User: The target is a PqqD family protein from Zetaproteobacteria, and the binder is an antibody Fv with a heavy chain (HC) and a light chain (LC), each numbered straight along the chain as shown.
Target sequence: MSETFEIIVPEYPKRVDRLVCEELEEMGSYVYIHEDNGTTVTLNPTASAVFDMCDGEHRAEDMAGLIAETLGVEHAVALRDVNDVLAELSGFGFFQN
Starting design: VH: EVQLQQSGPELVKPGASVKVSCKASGYTFTDFIIYWVKQNHGESLEWIAYISSYNDRIFYNQKFQGKATVTLDKSSSTAFMHLNSLTSEDSAVYYCARIKKYFFFWGQGTLVTVSA VL: QAVVTQESALTTSPGETVTLTCRSSTGAKASLGFANWVQEKPDHLFSGLIGVANFRAPGVPARFSGSLTGDKAVLTITGAQTEDEAIYFCALIYSGRLVFGGGTKLTVL

Structure prediction before any mutation:
């Protein structure tokens, strides 16, 4: 018997309220800690920006647009990367919705 | 290179409305975000809104909700900002700007003067 | 909402190195590692100087350089010139939203 589980990402992801962010300057990365359950994730600068935009008012397409324009990458590439980041964050329980 | 050409200066009376245009050239209008910025008399800058080409999605600074309305005409590669119910506090230079590949590209500005 | 602060005014002399600072008052990091420096000369002439990852905009002299670490951006002018007298704004992105500092008036005497 095989089961397939898909990670559900909210259309307008919203970060959990009790979150701590620490910058790891030497590694160029950011550590986020979910204070309610102790879950920790380390994100590179682009993934951190995606998470920062998770304010309940941005869809993945909106985040990808800002990233694509700012960094000069193709929107489709940005969207794939945004969706990967959102799926990871959702799977770790970092969204309240 | 990206160029943003804004409409000319406006001199209007209190209570009137104005519509500022911002025409993009040098690129196709397929992927864009246009920011609108107000430069106050004290030379401070305030972000008003941005409009994204995806489903004409718009994000406003809460301070400007109800005052400003931004729209996009993709066929003419032109973004618009409509300012309503003008008062002397709305007298300012208004800019459109675009982030493209690391940098802001600025329009030349549109002076709006509200005279009693 | 994040508040971005800059020195209100600085004075330097031709040939000197000057640094301008831009910082979030809340300590919040800027999204995308983004600090953009913009020069305003008389008659509202806005020119982009420094963008993401400290890239200089095309045509900007090499004496302009930038750095960004989390909540702090620095613009350095190495060997200031009289034509560098201007107002310098920084812009930071927080949650997809653009926040400007108050601007630094640089006087070159």
């Amino acid at each position: 018997m095989s089961e397939t589980f898909e990670i559900i990402v909210p259309e307008y992801p919203k970060r959990v309220d009790r979150l701590v962010c620490e910058e790891l300057e030497e590694m160029g990365s950011y550590v986020y800690i979910h204070e309610d359950n102790g879950t920790t994730v380390t994100l590179n600068p682009t993934a951190s920006a995606v998470f920062d935009m998770c304010d309940g008012e941005h869809r993945a397409e909106d985040m990808a647009g800002l990233i694509a324009e700012t960094l000069g990458v193709e929107h489709a590439v940005a969207l794939r990367d945004v969706n990967d980041v959102l799926a990871e964050l959702s799977g770790f329980g970092f969204f309240q919705n | 290179e990206v160029q943003l050409q804004q409409s000319g200066p406006e001199l209007v009376k209190p209570g009137a409305s104005v519509k500022v245009s911002c025409k993009a050239s040098g690129y196709t209008f397929t992927d864009f975000i246009i920011y609108w910025v107000k430069q106050n008399h004290g030379e401070s800058l305030e972000w008003i809104a941005y409009i994204s080409s995806y489903n004409d999605r718009i994000f406003y600074n809460q301070k400007f909700q109800g005052k400003a309305t931004v729209t996009l005409d993709k066929s003419s590669s032109t973004a618009f900002m409509h300012l309503n119910s003008l008062t002397s506090e709305d007298s300012a230079v208004y800019y459109c700007a675009r982030i493209k590949k690391y940098f802001f590209f600025w329009g030349q500005g549109t002076l709006v003067t509200v005279s009693a | 909402q994040a508040v971005v602060t800059q020195e209100s005014a600085l004075t330097t002399s031709p040939g000197e190195t000057v640094t301008l600072t831009c910082r979030s008052s809340t300590g919040a990091k800027a999204s995308l590692g983004f600090a953009n420096w913009v020069q305003e000369k008389p008659d509202h002439l806005f020119s982009g100087l420094i963008g993401v990852a400290n890239f200089r905009a095309p045509g900007v002299p090499a004496r302009f350089s930038g750095s960004l670490t989390g909540d702090k951006a620095v613009l350095t002018i190495t060997g200031a010139q009289t034509e560098d007298e201007a107002i310098y704004f920084c812009a930071l992105i927080y949650s997809g939203r653009l926040v400007f500092g108050g601007g630094t008036k640089l006087t070159v005497l």
Structures and outcomes alike are computed: every effect discussed here is what a structure prediction model expects, and real binding may differ.

User: I'd be much obliged if you could tell me whether HC R57N together with LC R97Q improves the affinity of this binder for the target.

Advisor: No, predicted affinity drops sharply, so the starting design remains the baseline. In that design HC Arg57, in CDR-H2, forms a salt bridge with target Asp62, lies against it, and hydrogen-bonds to the backbone of target Glu57, despite sitting close to the like-charged target Arg59. LC Arg97, in CDR-L3, forms salt bridges with target Asp55 and Glu57. With Asn and Gln in place, the model no longer settles on a trustworthy placement. Both replacements are polar but uncharged, so the likely problem is lost charge pairing with an acidic surface. The two substitutions came together, so the damage can't be divided between them.

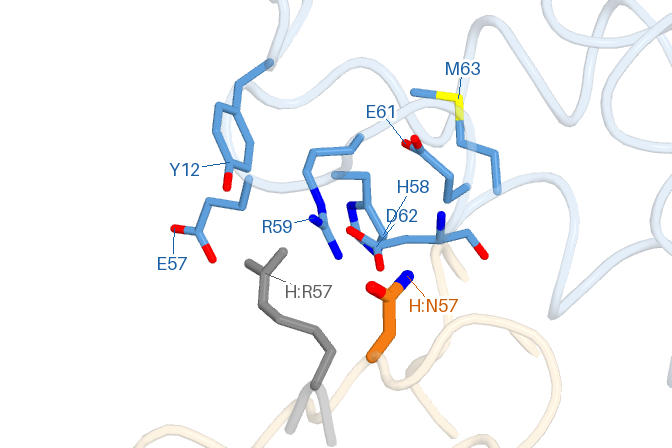
HC R57N laid onto the earlier design's pose, with the old side chain gray, the new one orange, and target residues including Glu57, Arg59 and Asp62 blue. Only one of the repeated predictions is pictured each time, with dashes for its possible hydrogen bonds; only those that persist from model to model count as bonds in the text.

User: Does the pair HC Y35P and HC R57A weaken or strengthen binding to the target?

Advisor: It weakens it, by a large margin in the predictions, and the baseline is unchanged. HC Tyr35, in CDR-H1, only grazes target Leu66, while HC Arg57 holds the salt bridge to target Asp62 and the bond to the backbone of target Glu57. The variant has no reliable modelled pose, so there are no new contacts to compare. Ala is short and uncharged and can't replace what Arg57 does, which probably contributes. Pro at position 35 may do harm too, and this step doesn't separate them.

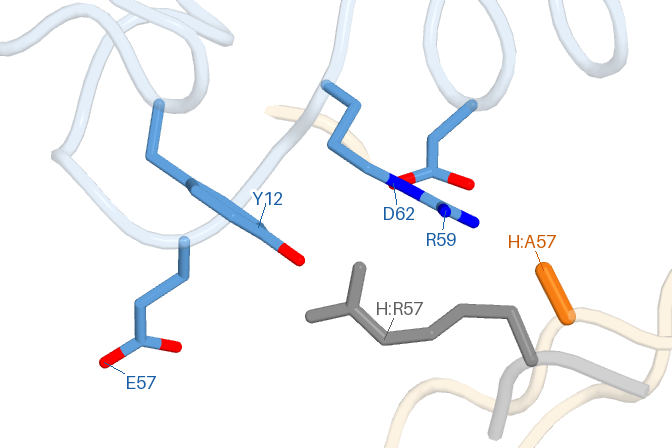
HC R57A, shown with target residues Tyr12, Glu57, Arg59 and Asp62.

User: Is the variant with HC D31S and HC N55K predicted to be the better binder here?

Advisor: No, it is predicted to be much worse, and both original residues stay. Neither does much in the baseline: HC Asp31 (CDR-H1) brushes target Glu69, and HC Asn55 (CDR-H2) brushes target Arg59. After the change the model can't place the binder with confidence. Lys55 would bring a positive charge towards the positive Arg59, which may be unwelcome. Such light contacts don't really account for so large a loss, though, and the pair can't be untangled.

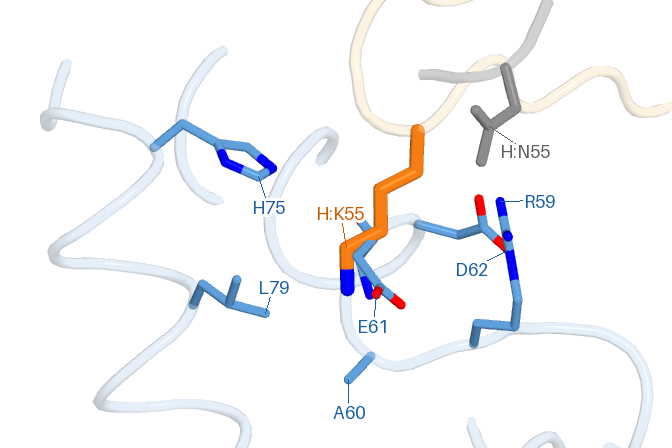
HC N55K laid onto the earlier design's pose, near target residues Arg59, Glu61, Asp62 and His75.

User: Real talk, are HC I99V and LC G96Y bad news for binding?

Advisor: Yes, predicted binding suffers badly, and the baseline stands. HC Ile99, in CDR-H3, lies against target Thr70. LC Gly96, in CDR-L3, lightly touches target Met53 and Leu66. Val is only slightly smaller than Ile and just as greasy, whereas Tyr puts a large ring where glycine has no side chain at all. Crowding at position 96 is therefore a reasonable suspicion, but no more than that: the substitutions were made together, and the variant's pose is too uncertain to show a clash.

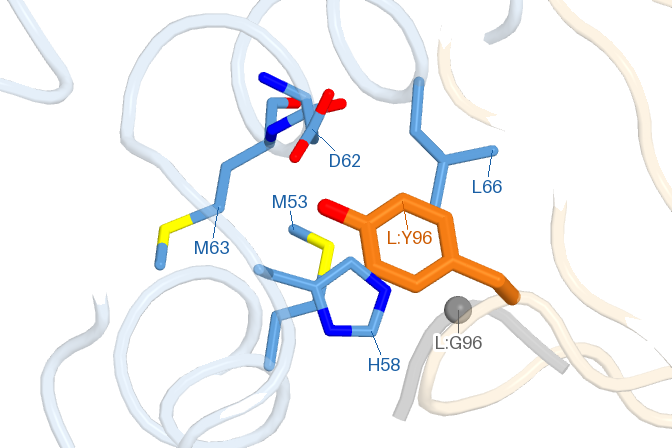
LC G96Y laid onto the earlier design's pose, near target residues Met53, His58 and Leu66.

User: Tell me if HC Y54H plus HC K101Y compromises binding.

Advisor: Yes, binding is compromised, and heavily, according to the predictions. The baseline keeps HC Tyr54 and HC Lys101. Tyr54, in CDR-H2, rests on target His75. Lys101, in CDR-H3, pairs backbone to backbone with target Glu69, and its side chain lies against target Gly72. No dependable pose emerges for the variant. His is smaller and more polar than Tyr, so it may cover His75 less well. The contacts don't say how much Tyr101 adds to the trouble, since a backbone pairing doesn't by itself require a particular side chain.

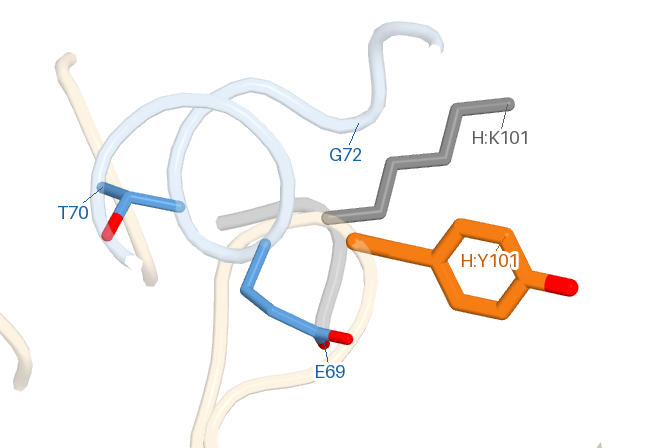
HC K101Y, shown with target residues Glu69, Thr70 and Gly72.

User: Would HC R57T combined with LC S95K improve the affinity?

Advisor: No, predicted affinity drops by a wide margin, and nothing is carried forward. HC Arg57 again gives up its salt bridge to target Asp62, this time for a short, uncharged Thr. LC Ser95, in CDR-L3, makes two kinds of hydrogen bond at target Asp52: one from its own backbone, and one from its side chain to the target's backbone. Lys95 is much longer than Ser and may not fit that arrangement, though the variant's placement is too unsure to confirm it. Asn, Ala and Thr at HC position 57 have now all appeared in failing pairs, which fits a need for positive charge there without proving it.

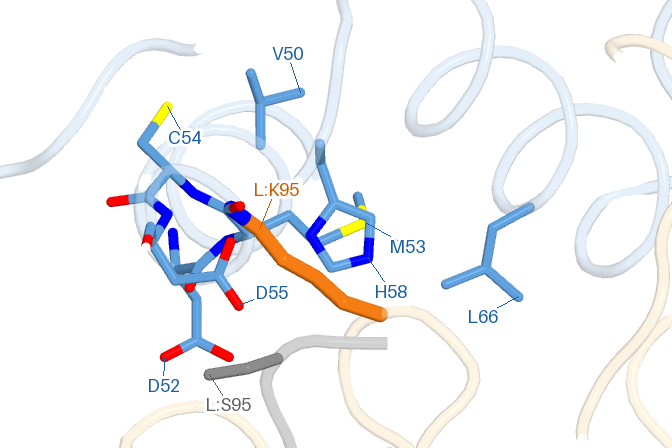
LC S95K laid onto the earlier design's pose, near target residues Asp52, Met53 and Asp55.

User: Do HC I33V and LC G96K weaken or strengthen binding?

Advisor: They weaken it, and the predicted loss is large. The baseline therefore keeps HC Ile33, a CDR-H1 residue lying against target Leu66 and Glu69, and LC Gly96, which lightly touches target Met53 and Leu66. The computed pose falls apart with both changes in place. Val trims a little greasy surface facing Leu66. Lys, like the earlier Tyr, puts a long side chain where glycine leaves space, so bulk at position 96 is again a plausible cause, but the step doesn't isolate it.

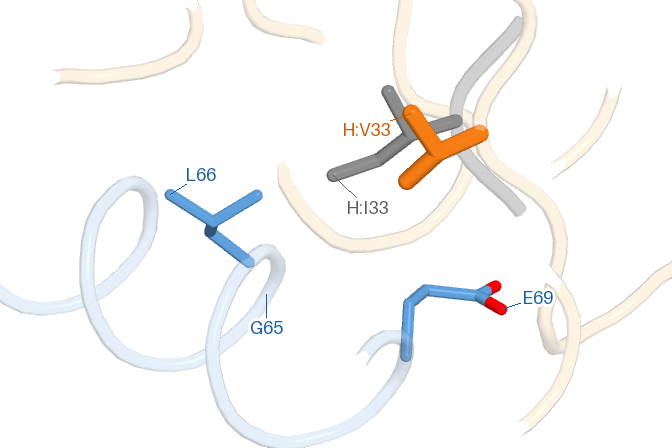
HC I33V laid onto the earlier design's pose, near target residues Gly65, Leu66 and Glu69.

User: Is the HC I99R variant predicted to be the better binder?

Advisor: No, it is predicted to be far worse, and because this substitution stands alone, the loss belongs to it. In the baseline, HC Ile99 is a compact, greasy side chain against target Thr70. Arg is longer and charged, and with it the model finds no convincing way to dock the binder. One might hope that Arg99 would pair with nearby target Glu69, but no such gain is predicted. The likeliest reading is that this part of CDR-H3 doesn't accommodate a long, charged side chain.

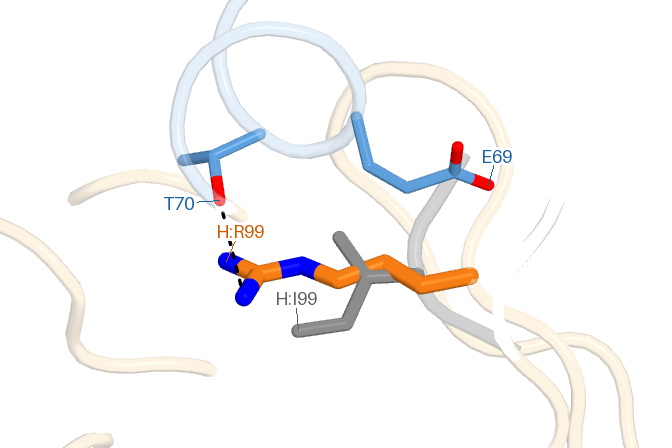
HC I99R, shown with target residues Glu69 and Thr70.

User: Are HC K100R and HC K101S bad news for binding?

Advisor: No, good news: predicted binding rises clearly, and both substitutions enter the baseline. HC Lys100, in CDR-H3, merely skims target Glu69, whereas Arg100 forms a salt bridge with it. Next door, Ser101 keeps the backbone-to-backbone pairing with Glu69 but gives up the packing of Lys101 against target Gly72. The new charge pairing is the natural candidate for the gain, with the shorter Ser tolerated or even helpful. As the two arrived together, neither can be given the credit.

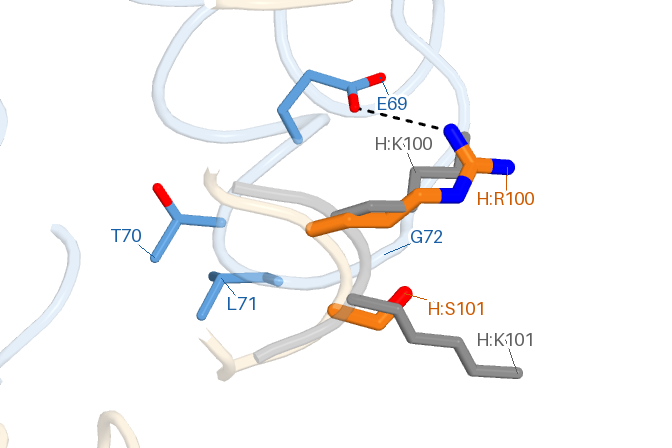
HC K100R and HC K101S, shown with target residues Glu69, Thr70, Leu71 and Gly72.

User: Tell me if LC K29R with LC G33A compromises binding to this new baseline.

Advisor: No, binding is predicted to stay intact, with no real change either way, so the baseline keeps LC Lys29 and LC Gly33. Both sit in CDR-L1. Lys29 lightly touches target Cys21, Glu22 and Tyr30; Arg29 instead skims target Asp52. Gly33 touches Tyr30 in passing, and Ala33 does the same to target Pro45. Nearby LC Ser31 comes to rest on Tyr30. One set of weak contacts is exchanged for another, and both substitutions are conservative, which probably explains the flat result.

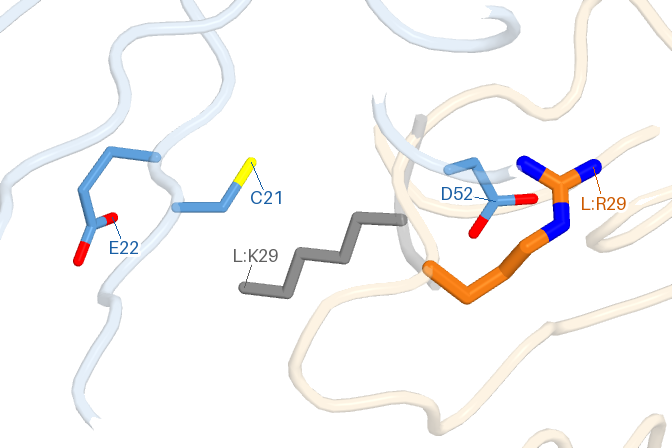
LC K29R, shown with target residues Cys21, Glu22 and Asp52.

User: Do HC N55G and LC S95D improve the affinity?

Advisor: No, predicted affinity drops steeply, and the baseline stays put. In the current baseline, HC Asn55 hydrogen-bonds to target Asp62; Gly55 has no side chain to do so and only skims target Arg59 and Glu61. LC Ser95 hydrogen-bonds to the backbone of target Asp52. Asp95 instead forms a salt bridge with target Arg15, but it also presses against target Asp55, another negative charge. LC Gly70 gains a backbone bond to target Glu23 as well. Despite these gains the design loses heavily, perhaps because of the lost Asn55 bond, the like charges at Asp55, or both.

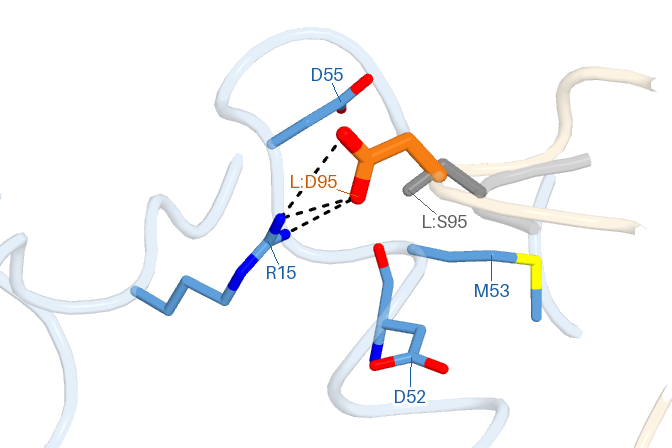
LC S95D, shown with target residues Arg15, Asp52, Met53 and Asp55.

User: Does changing HC Y35L and HC Y50F weaken or strengthen binding?

Advisor: It weakens it, with a large predicted loss, so both tyrosines remain. HC Tyr50, in CDR-H2, hydrogen-bonds to target His58, and Phe lacks the hydroxyl group needed for that bond. HC Tyr35 just grazes target Leu66, and Leu replaces its ring with a smaller side chain. The model gives no confident arrangement for the pair. Losing the His58 bond may matter, but a single bond is a thin explanation for such a drop, and the share due to Leu35 is unknown.

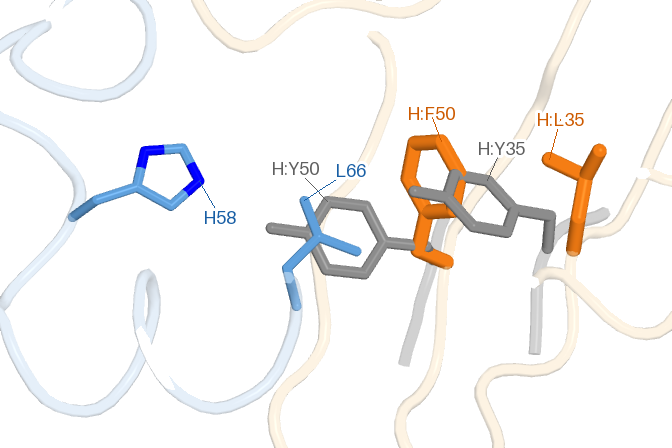
HC Y35L and HC Y50F laid onto the earlier design's pose, near target residues His58 and Leu66.

User: Is the variant with LC G33N and LC F55Y predicted to be the better binder?

Advisor: Yes, it is predicted to be better, by a plain margin, and both substitutions join the baseline. In CDR-L1, LC Gly33 only touches target Tyr30 lightly, while Asn33 hydrogen-bonds to Tyr30 and lies against target Pro45. LC residue 55, in CDR-L2, has no lasting contact with the target as either Phe or Tyr. LC Phe34 loses its packing on target Thr70 along the way. The polar Asn side chain is the likelier source of the gain, since it makes the new contacts, but the pair was not split.

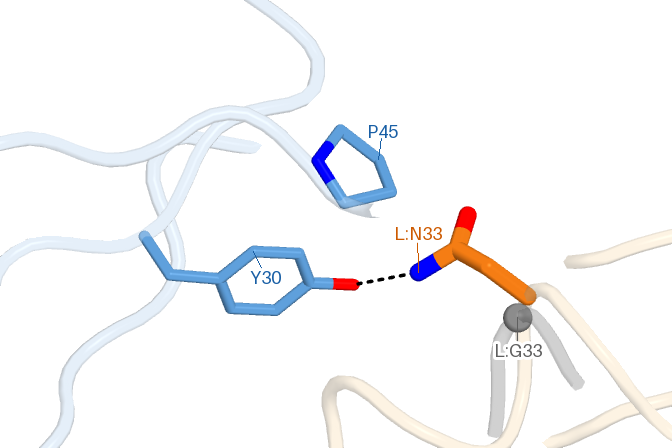
LC G33N, shown with target residues Tyr30 and Pro45.

User: Is HC F103N bad news for binding?

Advisor: No, good news: predicted binding rises clearly, and this lone substitution earns the credit and is carried forward. Yet HC residue 103, in CDR-H3, has no steady contact with the target before or after. The changes appear elsewhere. HC Ile33 gains a backbone hydrogen bond to target Glu69, HC Arg98 now lies against Glu69 besides its salt bridge, and HC Tyr50 settles on target Leu66. In exchange, Tyr50 loses its bond to target His58 and HC Ile99 its packing on target Thr70. The effect looks indirect, and the contacts don't reveal how Asn103 brings it about. They do show that the His58 bond is not essential.

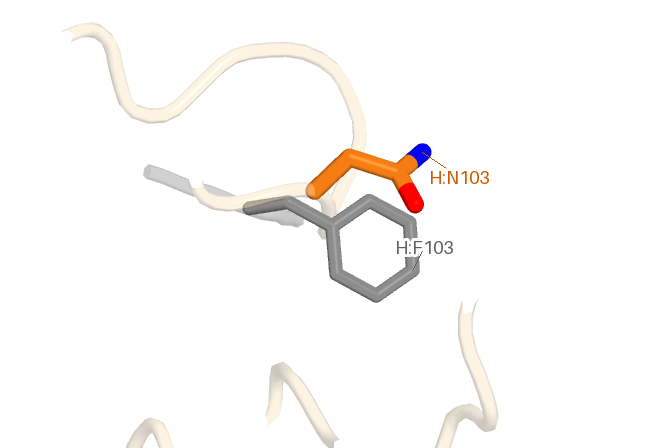
HC F103N, with no target residue close enough to be drawn.

User: Tell me if HC I33P together with LC F34L compromises binding.

Advisor: Yes, binding is compromised, with a large predicted loss, and the baseline is kept. HC Ile33 now contributes both packing on target Leu66 and Glu69 and a backbone hydrogen bond to Glu69. LC Phe34, in CDR-L1, nestles among target Pro45, Ala49 and Leu71. The variant yields no pose worth trusting. Pro is smaller than Ile and restricts the backbone, so it may disturb both roles of position 33. Leu34 lacks the aromatic ring, and its share of the loss stays open.

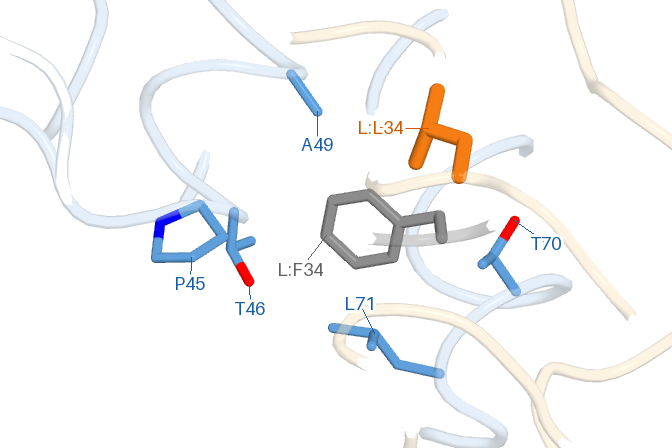
LC F34L, shown with target residues Pro45, Ala49, Thr70 and Leu71.

User: Would LC F34L improve the affinity if it came with LC G96R instead?

Advisor: No, predicted affinity again drops sharply, and the baseline holds. LC Phe34 offers a broad, flat ring to target Pro45, Ala49 and Leu71; Leu is greasy too, but smaller. LC Gly96 grazes target Met53, His58 and Leu66, and Arg would add a long, charged side chain there. Once more the predicted complex loses its definition. Tyr, Lys and Arg at position 96 have each appeared in a failing pair, and bulk is what they share, so crowding fits all of them. Each had a partner, however, so this remains an inference.

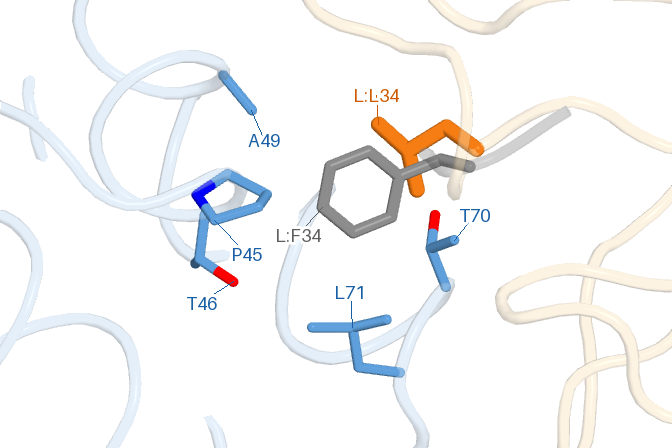
LC F34L laid onto the earlier design's pose, near target residues Pro45, Ala49, Thr70 and Leu71.

User: Do HC I99P and LC R97E weaken or strengthen binding?

Advisor: They weaken it, and the predicted loss is large; neither is adopted. LC Arg97 forms salt bridges with target Asp55 and Glu57, and Glu97 would set a negative charge facing those two acids. Repulsion is a sensible explanation, and it agrees with the earlier failure of the pair containing the uncharged Gln97. HC Ile99 now only touches target Glu69 and Thr70 in passing, so its contacts say little about why Pro might hurt. The variant has no well-defined pose to help.

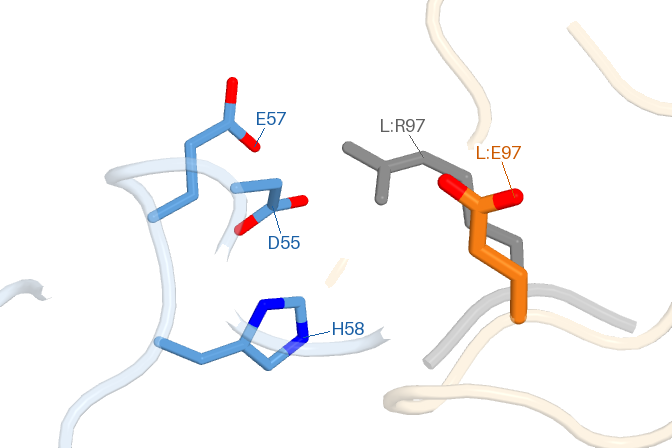
LC R97E laid onto the earlier design's pose, near target residues Asp55, Glu57 and His58.

User: Is the HC R57K variant predicted to be the better binder?

Advisor: No, it is predicted to be comparable, so the baseline keeps HC Arg57. Lys57 retains the salt bridge to target Asp62, the packing against it, and the hydrogen bond to the backbone of target Glu57. HC Tyr50 regains its bond to target His58, while LC Asn33 loses its packing on target Pro45 and LC Arg97 its salt bridge to Glu57. Here the substitution is alone, and the positive charge is preserved. That probably explains why Lys holds steady where the pairs containing Asn, Ala or Thr fell away.

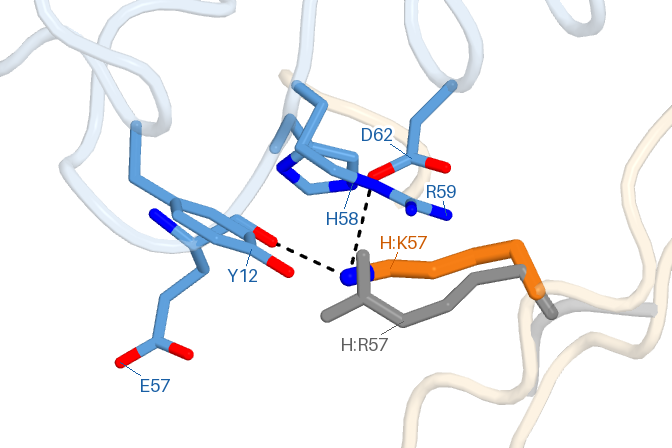
HC R57K, shown with target residues Glu57, His58, Arg59 and Asp62.

User: Which design comes out best overall, and what does this target want from a binder?

Advisor: The best is the baseline reached with HC F103N, which also carries HC K100R, HC K101S, LC G33N and LC F55Y. It is predicted to be far better than the starting design.
Final design: VH: EVQLQQSGPELVKPGASVKVSCKASGYTFTDFIIYWVKQNHGESLEWIAYISSYNDRIFYNQKFQGKATVTLDKSSSTAFMHLNSLTSEDSAVYYCARIRSYNFFWGQGTLVTVSA VL: QAVVTQESALTTSPGETVTLTCRSSTGAKASLNFANWVQEKPDHLFSGLIGVANYRAPGVPARFSGSLTGDKAVLTITGAQTEDEAIYFCALIYSGRLVFGGGTKLTVL

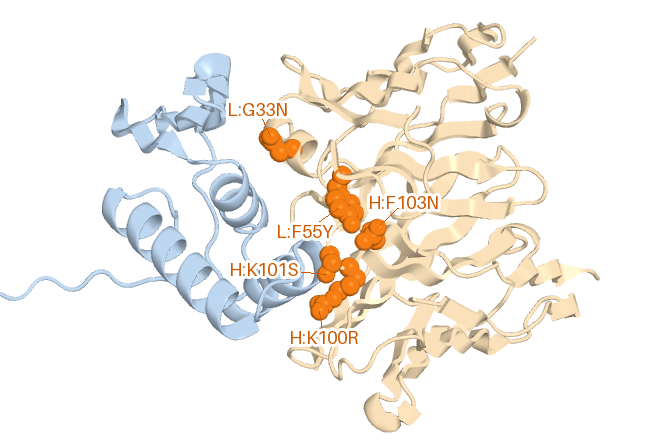
The whole final complex, with the target pale blue, the binder pale orange, and the side chains that differ from the start as orange spheres.

The predictions favor positive charge facing the target's acidic patches. HC position 57 wants Arg or Lys to reach target Asp62 and the backbone of Glu57. LC position 97 favors Arg opposite Asp55 and Glu57, and the pairs that neutralized or reversed it did badly. HC Arg98 and Arg100 both bridge to target Glu69, beside the backbone pairing of HC Ser101.

Around target Leu66 and Leu71, the predictions favor keeping greasy and aromatic side chains: HC Ile33, HC Tyr50 and LC Phe34. HC Tyr54 belongs with them, covering the surface from Gly65 to His75 and bonding to Glu69. HC Ile99 is best left alone: Arg fails there by itself, and Val and Pro fail in pairs, though its contacts don't fully explain why.

Smaller polar residues suit the edges. LC Asn33 reaches target Tyr30 and Pro45, LC Ser95 bonds to the backbone of Asp52, and HC Asn55 bonds to Asp62. LC position 96 is best kept as Gly, since every larger side chain tried there was in a losing pair. HC Asn103 is a reminder that a residue off the interface can still matter.

What to avoid, then, is removing positive charge opposite the acids, adding negative charge near Asp55, and placing bulk at LC position 96. Where substitutions were tested only in pairs, these remain leanings rather than rules.